A methionine sits in a loop of the target, two positions along from a phenylalanine. The target is a DUF1232 domain-containing protein from candidate-phyla bacteria, and the binder is a 63-residue minibinder with two helices. All structures and outcomes here are computed, with no affinity measurements behind them.

Target sequence: MPDKSRLQRQIEASLRRLIDRFTAYAATAQRPDHRELLAGTFVYLLDEDDLVPDQIPNIGYLDDLMLFLAVTPHLTEAGQANPVLSRAELEQELAFVEKHKAMLFTRVDPSIDRIRQKGREAVDRLADLCHQISERYSHLGREEP

Starting binder: SKSKIEEKIETLQDNSEFLEFMIEDLEEKYAKKPSEEIEKEIKYYKAKKKVIEEEIKVLKKMQ

A model of the two together, with the target as the first chain:
């Protein structure tokens, strides 16, 4: 399986960036509402396959990317810098997923209220969730220098 | 412009090819380990691919 398509590599690179940015922010975030969103995002990612025995990597990765992008705007207030993506970066990633939207919106539930609810239940485990996310995606995009 | 339509067709063609590979991979996995979840995924992505192919046809007529 060494020959990934250009689209596969683009998806994996975007997802790697968001995982790195979200886990880095989770290590330092102090706002209770942000910590809840981060924890809920990670729980949702780890539990997304309750109904599917194995994750389908390329479609599942697009759904994972869209989840991160749906949460990102809620990690800031108006007029403040977003701690995980700049406005330009967010717009770039959203344009990327829009180009491929026919492959999205199958398995992603973008309900922020549901993410917050999962986060309230798990926020005390945020550091453990970060570790699990880092481990689950540890080989994503590692072939590039 | 025409370049915008051509760009959209190319993106949709990329998506259709990607879904075809995913469907083939899922069908192989289903043959090895049948499950209702995999069957549901196959049906869903086949429907998405069909919609994409119809959109490509419409856009090609606009050229």
């Amino acid at each position: 399986m060494p020959d990934k398509s250009r689209l596969q590599r683009q998806i994996e690179a975007s997802l790697r960036r968001l995982i790195d940015r979200f886990t880095a922010y989770a290590a330092t975030a102090q706002r209770p509402d942000h910590r809840e969103l981060l924890a809920g995002t990670f729980v949702y990612l780890l539990d997304e396959d309750d109904l599917v025995p194995d994750q389908i990597p390329n479609i599942g990765y697009l759904d994972d990317l869209m989840l991160f992008l749906a949460v990102t705007p809620h990690l800031t207030e108006a007029g403040q810098a977003n701690p995980v993506l700049s406005r330009a970066e967010l717009e770039q990633e959203l344009a990327f997923v829009e180009k491929h939207k026919a492959m999205l919106f199958t398995r992603v539930d973008p309900s922020i209220d549901r993410i917050r609810q999962k986060g309230r239940e798990a926020v005390d485990r945020l550091a453990d969730l970060c570790h699990q996310i880092s481990e689950r995606y540890s080989h994503l995009g590692r072939e590039e220098p | 412009s025409k370049s915008k339509i051509e760009e959209k067709i190319e993106t949709l063609q990329d998506n259709s090819e990607f879904l075809e590979f995913m469907i083939e991979d899922l069908e192989e996995k289903y043959a090895k380990k049948p499950s209702e979840e995999i069957e549901k995924e196959i049906k869903y992505y086949k429907a998405k691919k069909k919609v994409i192919e119809e959109e490509i046809k419409v856009l090609k007529k606009m050229q």

Every mutation is in the binder, and each design is compared with its parent, the best design so far.

## Design 1: N15H+F21Y+Y45F

Asn15 and Phe21 lie on helix 1 and Tyr45 on helix 2. Their contacts are unknown, since the starting binder has no reliable pose. Suppose N15H+F21Y+Y45F were present: would the binder be poorer? No, it is predicted to be better, and it becomes the parent.

His15 hydrogen-bonds to target His100 and rests on target Met103. Tyr21 lies against target Pro2, Asp3, Lys4 and Gln8, while Phe45 finds no lasting partner. The helix 1 rings may anchor the pose, though no mutation can be credited alone.

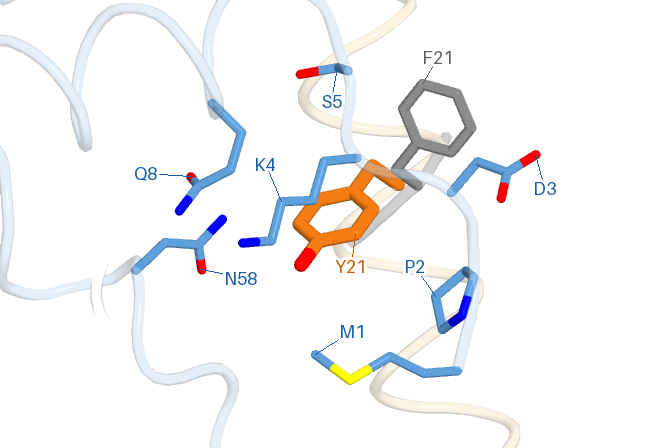
F21Y near target Pro2, Asp3, Lys4 and Gln8, with the old binder overlaid on the new pose, the old side chain gray, the new one orange and the target blue. In every panel, a dashed line is a polar contact in that particular model; the description keeps to bonds found in a majority of the models.

## Design 2: F18A+E28W

On helix 1, Phe18 nestles among target Leu7, Gln8, Ile11, Met103 and Leu104, while Glu28 grazes target Met1 and Pro2. Following F18A+E28W, how does the binder compare with its parent? It is predicted to bind far worse.

No dependable pose remains. Stripping a ring from a largely hydrophobic patch is the likelier cause, but the bulky tryptophan could contribute.

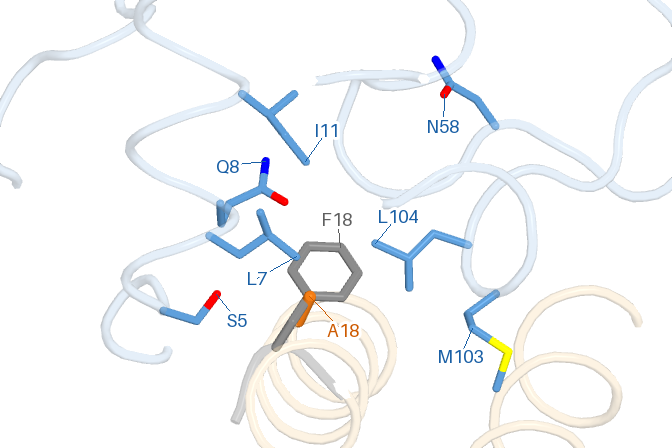
F18A with target Leu7, Gln8, Ile11, Met103 and Leu104.

## Design 3: F18A

What is the verdict on F18A alone, which changes the same ring beside target Leu7, Ile11 and Met103? Strongly detrimental, by prediction.

The pose is again unresolved, so this mutation is enough to do the damage. Alanine's methyl group presumably cannot fill the space that phenylalanine occupies.

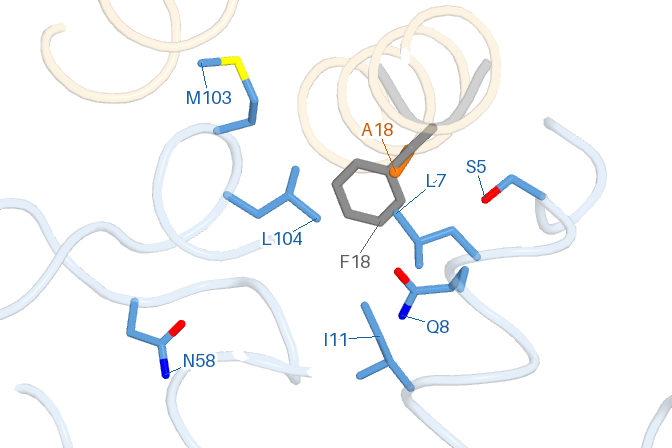
F18A beside target Leu7, Ile11 and Met103.

## Design 4: T11E+L19I+E37K

On helix 1, Thr11 meets target Lys99 and Leu19 meets target Met103. Glu37, on helix 2, brushes target Val52 and Gln55. Does the binder bind better with T11E+L19I+E37K? No, the model has it binding worse.

Glu11 stays against target Lys99, but Ile19 only skims target Leu104, and Lys37 has no regular contact. Binder Leu26 gains target Ile59. Isoleucine branches closer to the backbone than leucine, which may cost it the methionine contact, although the mutations are not separated.

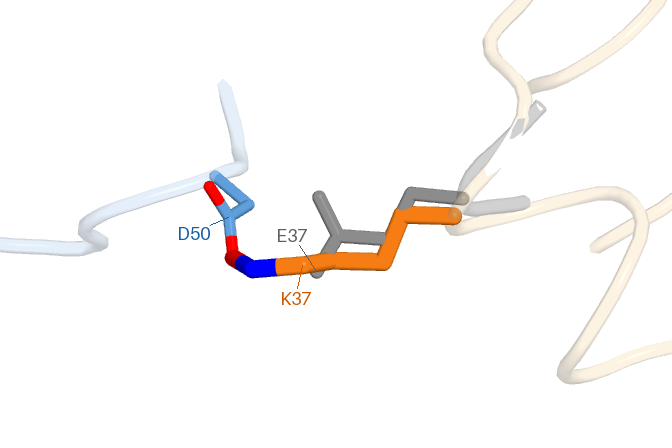
E37K and target Asp50, with the old binder overlaid on the new pose.

## Design 5: F18Q+I23Y

Phe18 occupies the patch around target Leu7 and Ile11, whereas Ile23, also on helix 1, has no persistent contact. Would F18Q+I23Y make the binder poorer? Yes, poorer binding is predicted.

The binder cannot be placed with confidence. Glutamine's polar amide is probably an ill match for this oily surface, though Tyr23 may share the blame.

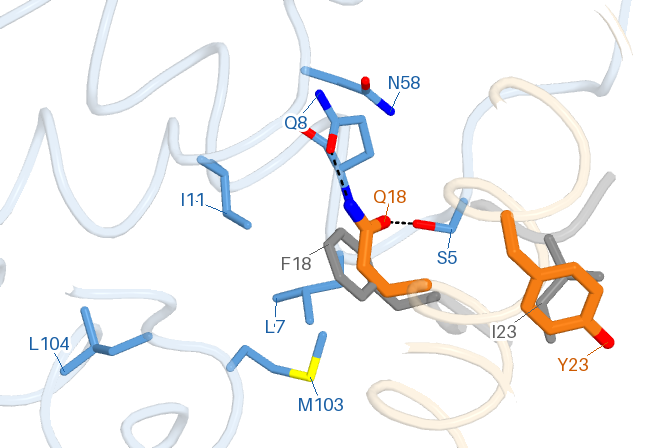
F18Q+I23Y with target Leu7, Gln8, Ile11 and Met103.

## Design 6: T11Q

Thr11 leans on target Lys99. How does the binder compare with its parent after T11Q? Its computed binding is worse.

The pose becomes uncertain. A small side chain may suit this spot, yet the similarly long glutamate kept the contact in design 4, so the contacts leave the reason open.

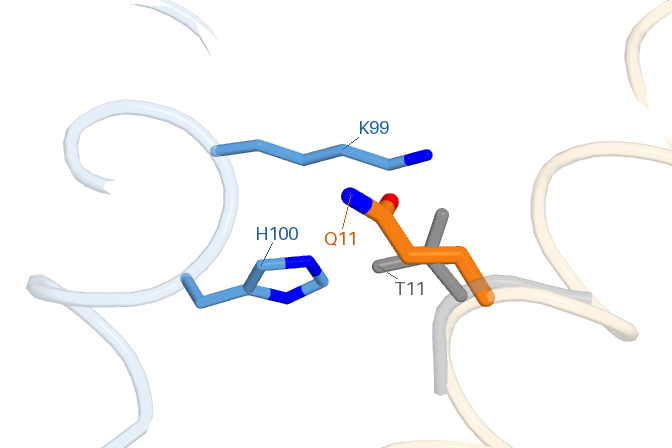
T11Q beside target Lys99 and His100.

## Design 7: E28D+K48P

Glu28 lightly touches target Met1 and Pro2. Lys48, on helix 2, lies against target Met103 and hydrogen-bonds to its backbone. The verdict on E28D+K48P? It is predicted to be highly detrimental.

No credible pose emerges. Proline cannot supply lysine's hydrogen bond and tends to kink a helix, making it a stronger suspect than the shortened acid.

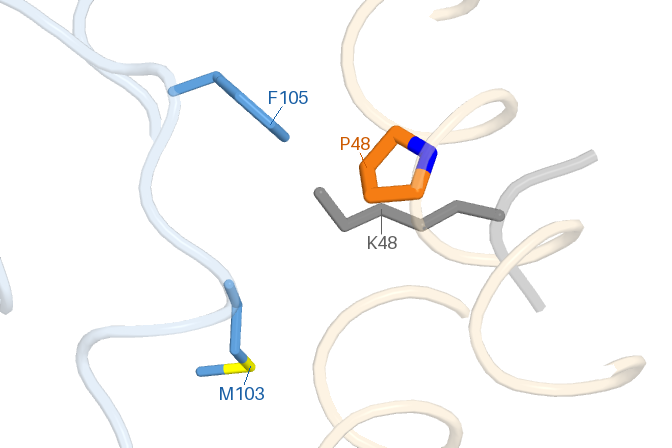
K48P beside target Met103 and Phe105.

## Design 8: E37K+Y44F+K48F

Along helix 2, Glu37 grazes target Val52 and Gln55, Tyr44 just reaches target Phe105, and Lys48 holds target Met103. Does E37K+Y44F+K48F improve binding? Yes, the prediction is better, and this design becomes the parent.

Phe44 now presses on target Phe105, and Phe48 covers both that ring and target Met103. Binder Leu19 also gains target Phe105, while Lys37 only brushes target Val52. A hydrophobic cluster around the loop plausibly outweighs the lost hydrogen bond, though individual shares are unknown.

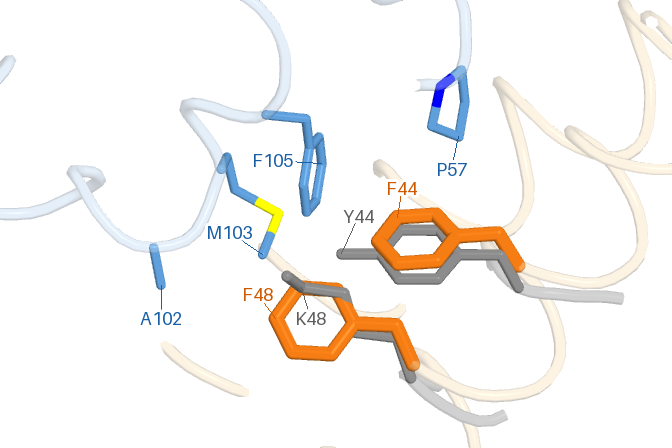
Y44F+K48F with target Pro57, Ala102, Met103 and Phe105.

## Design 9: E17A+F18M

On helix 1, Glu17 rests on target Ser5, and Phe18 on target Leu7, Gln8, Ile11 and Met103. Suppose E17A+F18M were present: would binding suffer? Yes, it is expected to weaken.

Met18 keeps the same partners, but Ala17 scarcely reaches the serine and binder Phe48 loses target Met103. A flexible methionine may fill the patch less firmly than a flat ring, although the alanine could also matter.

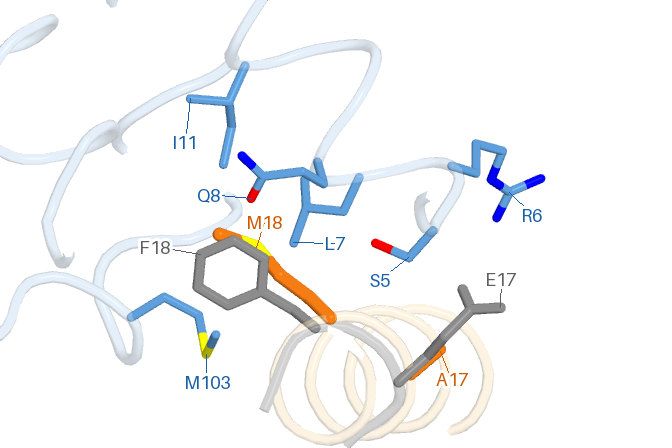
E17A+F18M with target Ser5, Leu7, Gln8, Ile11 and Met103.

## Design 10: D14L+E17P+F44K

Asp14, on helix 1, forms a salt bridge with target Arg6. Glu17 meets target Ser5, and Phe44 meets target Phe105. Following D14L+E17P+F44K, how does the binder compare? It binds much worse than the parent in the model.

There is no trustworthy pose. Removing a charge pair, putting proline in a helix and placing a charge in the hydrophobic cluster could each be responsible.

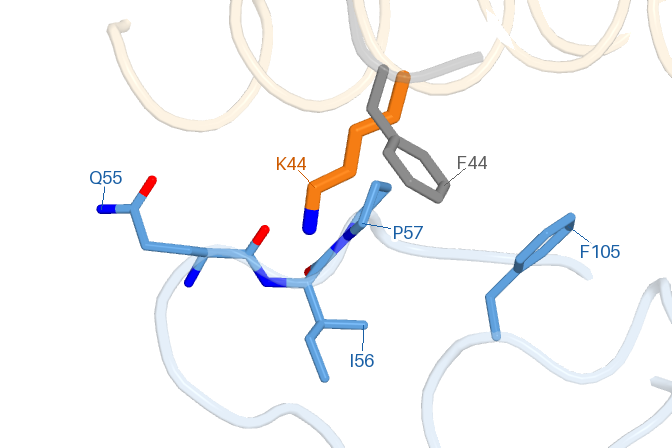
F44K near target Ile56, Pro57 and Phe105, with the variant overlaid on the earlier design's pose.

## Design 11: E17D+K33E

Glu17 lies against target Ser5, while Lys33, in the loop between the binder's helices, has no steady partner. What is the verdict on E17D+K33E? Beneficial, as computed, and both mutations pass into the new parent.

Asp17 makes only glancing contact with the serine, and Glu33 still has no partner. The contacts do not explain the gain.

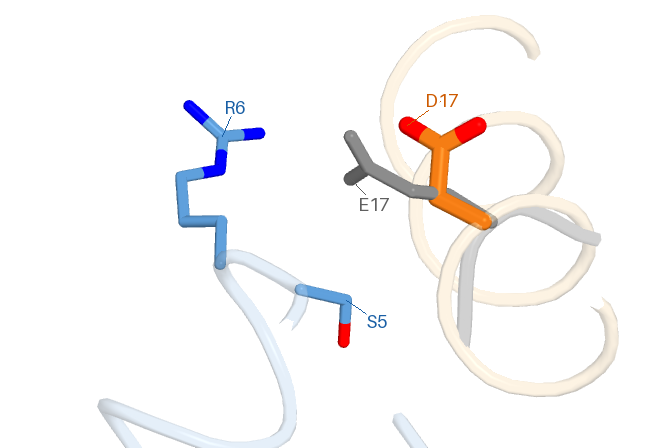
E17D beside target Ser5 and Arg6.

## Design 12: Y21E+F48Y+E54F

Tyr21 spans target Pro2, Asp3, Lys4 and Gln8, and Phe48 covers target Ala102, Met103 and Phe105. Glu54, on helix 2, makes no lasting contact. Does the binder do better with Y21E+F48Y+E54F? No, predicted binding is far worse.

Glu21 hydrogen-bonds to the side chain and backbone of target Ser5 and keeps target Gln8, but gives up the other partners. Tyr48 loses target Ala102, and Phe54 finds nothing to hold. The new hydrogen bonds seem a poor exchange for the broad packing lost.

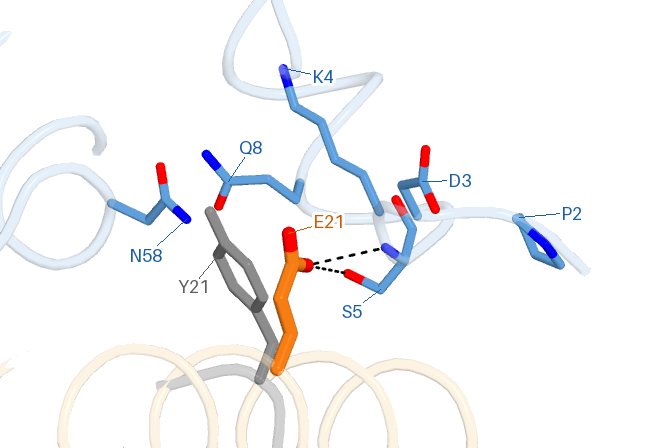
Y21E with target Pro2, Asp3, Lys4, Ser5 and Gln8.

## Design 13: F18Y+L19F+Y21M

Phe18 sits by target Leu7, Gln8, Ile11 and Met103, Leu19 by target Met103 and Phe105, and Tyr21 along the target's N-terminal stretch. Would F18Y+L19F+Y21M leave a poorer binder? Yes, a much poorer one is predicted.

The model settles on no clear pose. A buried hydroxyl at 18, crowding at 19 and the missing ring at 21 are all plausible causes.

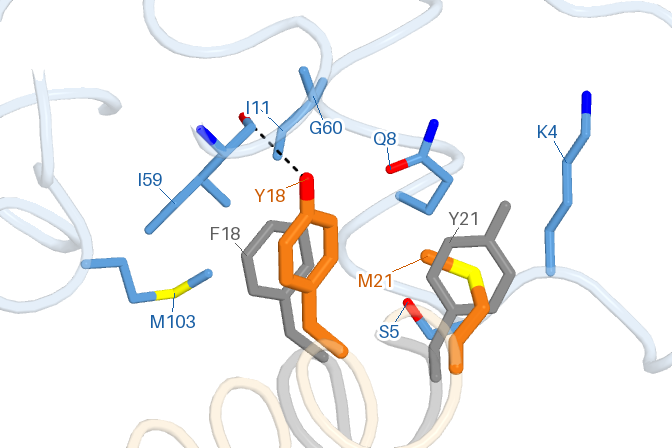
F18Y+Y21M with target Lys4, Gln8, Ile11, Ile59 and Met103.

## Design 14: D25L

Asp25, on helix 1, only skims target Met1 and Pro2. How does the binder compare with its parent following D25L? It is computed to bind better, and takes over as parent.

Leu25 fits against target Pro2 and Ile56, and here the gain belongs to a single mutation. Both neighbours are nonpolar, so leucine probably bridges a surface that a short, charged side chain cannot use.

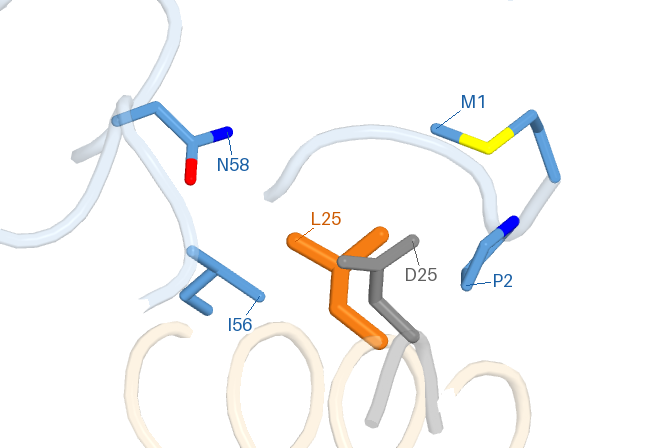
D25L with target Met1, Pro2, Ile56 and Asn58.

## Design 15: K8E+E24K

On helix 1, Lys8 has no regular target contact and Glu24 rests on target Pro2. The verdict on K8E+E24K? Neutral in the prediction, so the parent stays.

Glu8 remains unengaged and Lys24 keeps the proline contact. That contact likely relies on the carbon stem that glutamate and lysine share, whatever the charge at the tip.

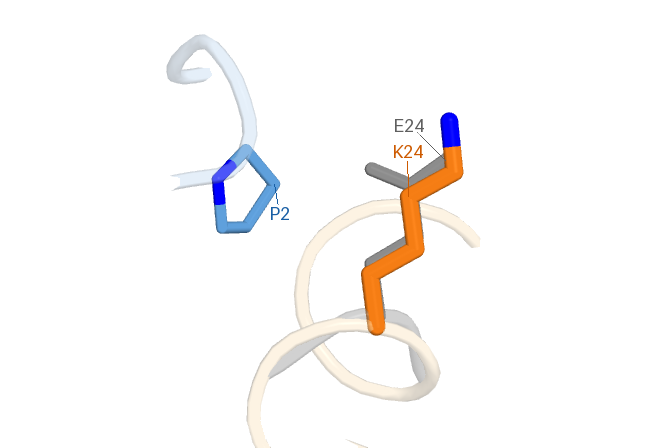
E24K beside target Pro2.

## Design 16: D14P+M22Y+L26I

Along helix 1, Asp14 now only grazes target Arg6 and Leu7. Met22 lies on target Ile59, and Leu26 on target Ile56. Is binding better with D14P+M22Y+L26I? No, it is predicted to be far worse.

The pose is no longer well defined. Proline may distort the main binding helix, while the other mutations reshape side chains that fit the target's isoleucines.

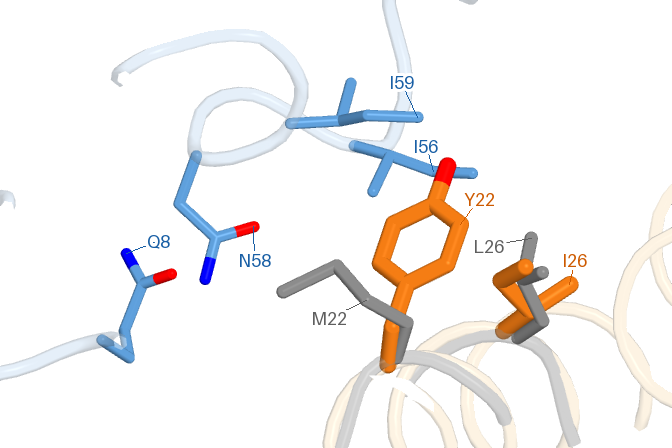
M22Y+L26I with target Gln8, Ile56, Asn58 and Ile59.

## Design 17: Y21N+L25F+F44A

Tyr21 covers target Pro2, Asp3, Lys4 and Gln8 and hydrogen-bonds to target Asn58. Leu25 joins target Pro2 and Ile56, and Phe44 meets target Phe105. Suppose Y21N+L25F+F44A were present: would the binder be poorer? Yes, the computed loss is large.

Asn21 offers just a hydrogen bond to the backbone of target Asp3. Phe25 keeps target Ile56 but trades target Pro2 for Pro57, and Ala44 falls out of contact. Binder Phe18 picks up target Phe105, which apparently cannot make up for the packing lost at 21 and 44.

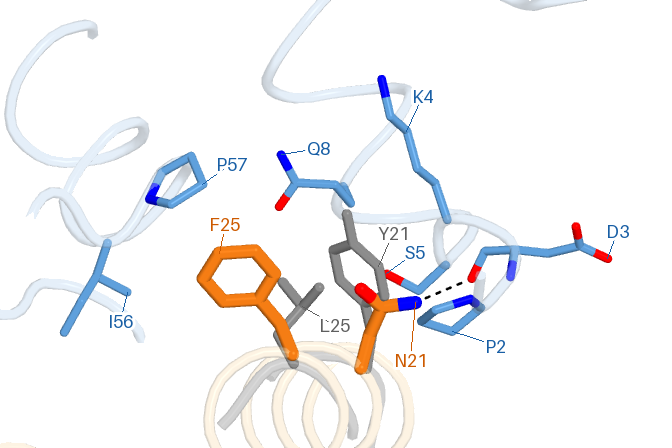
Y21N+L25F with target Pro2, Asp3, Lys4, Gln8, Ile56 and Pro57.

## Design 18: E28A+E39K+V51E

Glu28 lies against target Pro2, while Glu39 and Val51, on helix 2, have no steady contacts. Following E28A+E39K+V51E, how does the binder compare? Its predicted binding is about the same, and the parent is kept.

None of the new side chains engages the target, which suggests that the Glu28 contact is dispensable.

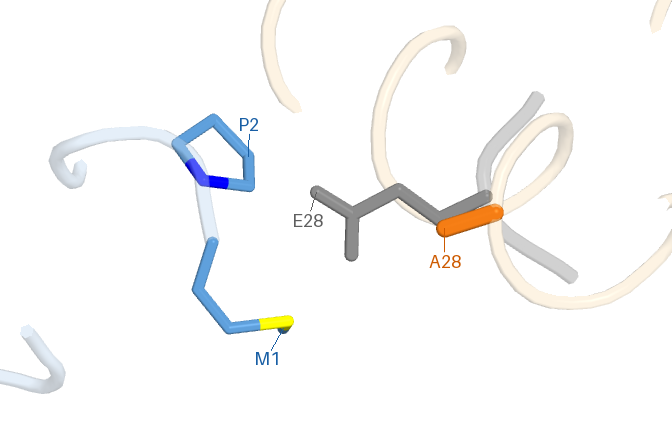
E28A near target Met1 and Pro2.

## Design 19: E28S+F45W

Glu28 meets target Pro2, and Phe45 now lies against target Ile59 and Phe105. What is the verdict on E28S+F45W? Severely detrimental, according to the prediction.

Ser28 drops out of contact. Trp45 keeps target Ile59 but loses target Phe105, as does binder Leu19. Since design 18 tolerates a small residue at 28, the likelier cause is tryptophan's larger ring disturbing the cluster.

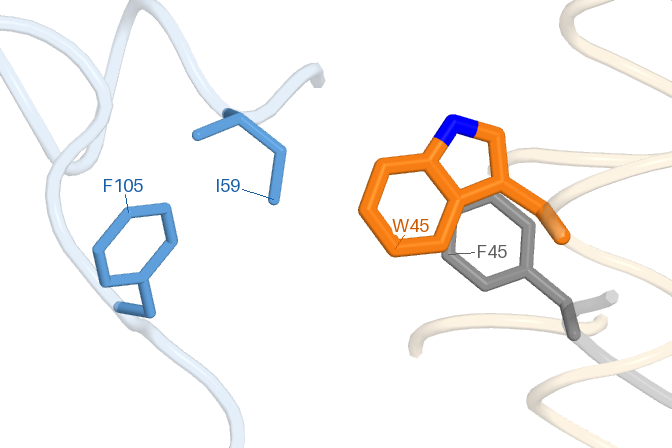
F45W with target Ile59 and Phe105.

## The best design and what the target wants

Design 14 is the best overall, carrying N15H+E17D+F21Y+D25L+K33E+E37K+Y44F+Y45F+K48F. It has a confidently modelled interface and is predicted to bind far better than the starting binder.

Final binder: SKSKIEEKIETLQDHSDFLEYMIELLEEKYAKEPSEKIEKEIKFFKAFKKVIEEEIKVLKKMQ

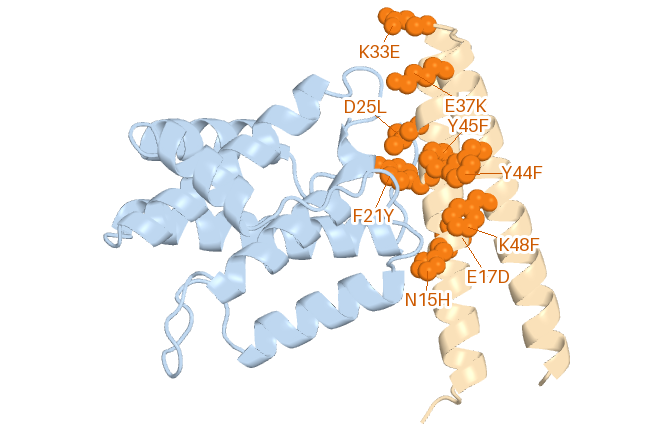
The final complex, with the target pale blue, the binder pale orange and side chains that differ from the start shown as orange spheres.

The predictions favor a largely hydrophobic face, with helix 1 supplying most of it. Phe18 fills the patch at target Leu7, Ile11 and Met103, and every design that replaces it fares worse. Tyr21 lays a broad ring along the target's N-terminus and hydrogen-bonds to target Asn58. Leu25 links target Pro2 and Ile56, with Met22 and Leu26 covering target Ile59 and Ile56 respectively. Around target Met103 and Phe105, the favored set is Leu19 with phenylalanines at 44, 45 and 48 on helix 2.

Polar residues serve at the margins: Thr11 against target Lys99, His15 hydrogen-bonded to target His100, and Lys29 to the backbone of target Asp54. Binder positions 8, 24, 28, 39 and 51 appear to tolerate at least some change.

The predictions argue against shrinking the interface rings or making them polar, enlarging side chains that already fit, and putting proline in either helix. Most of those warnings rest on combined mutations, so the firmest lessons are to keep Phe18, prefer threonine to glutamine at 11, and choose leucine over aspartate at 25.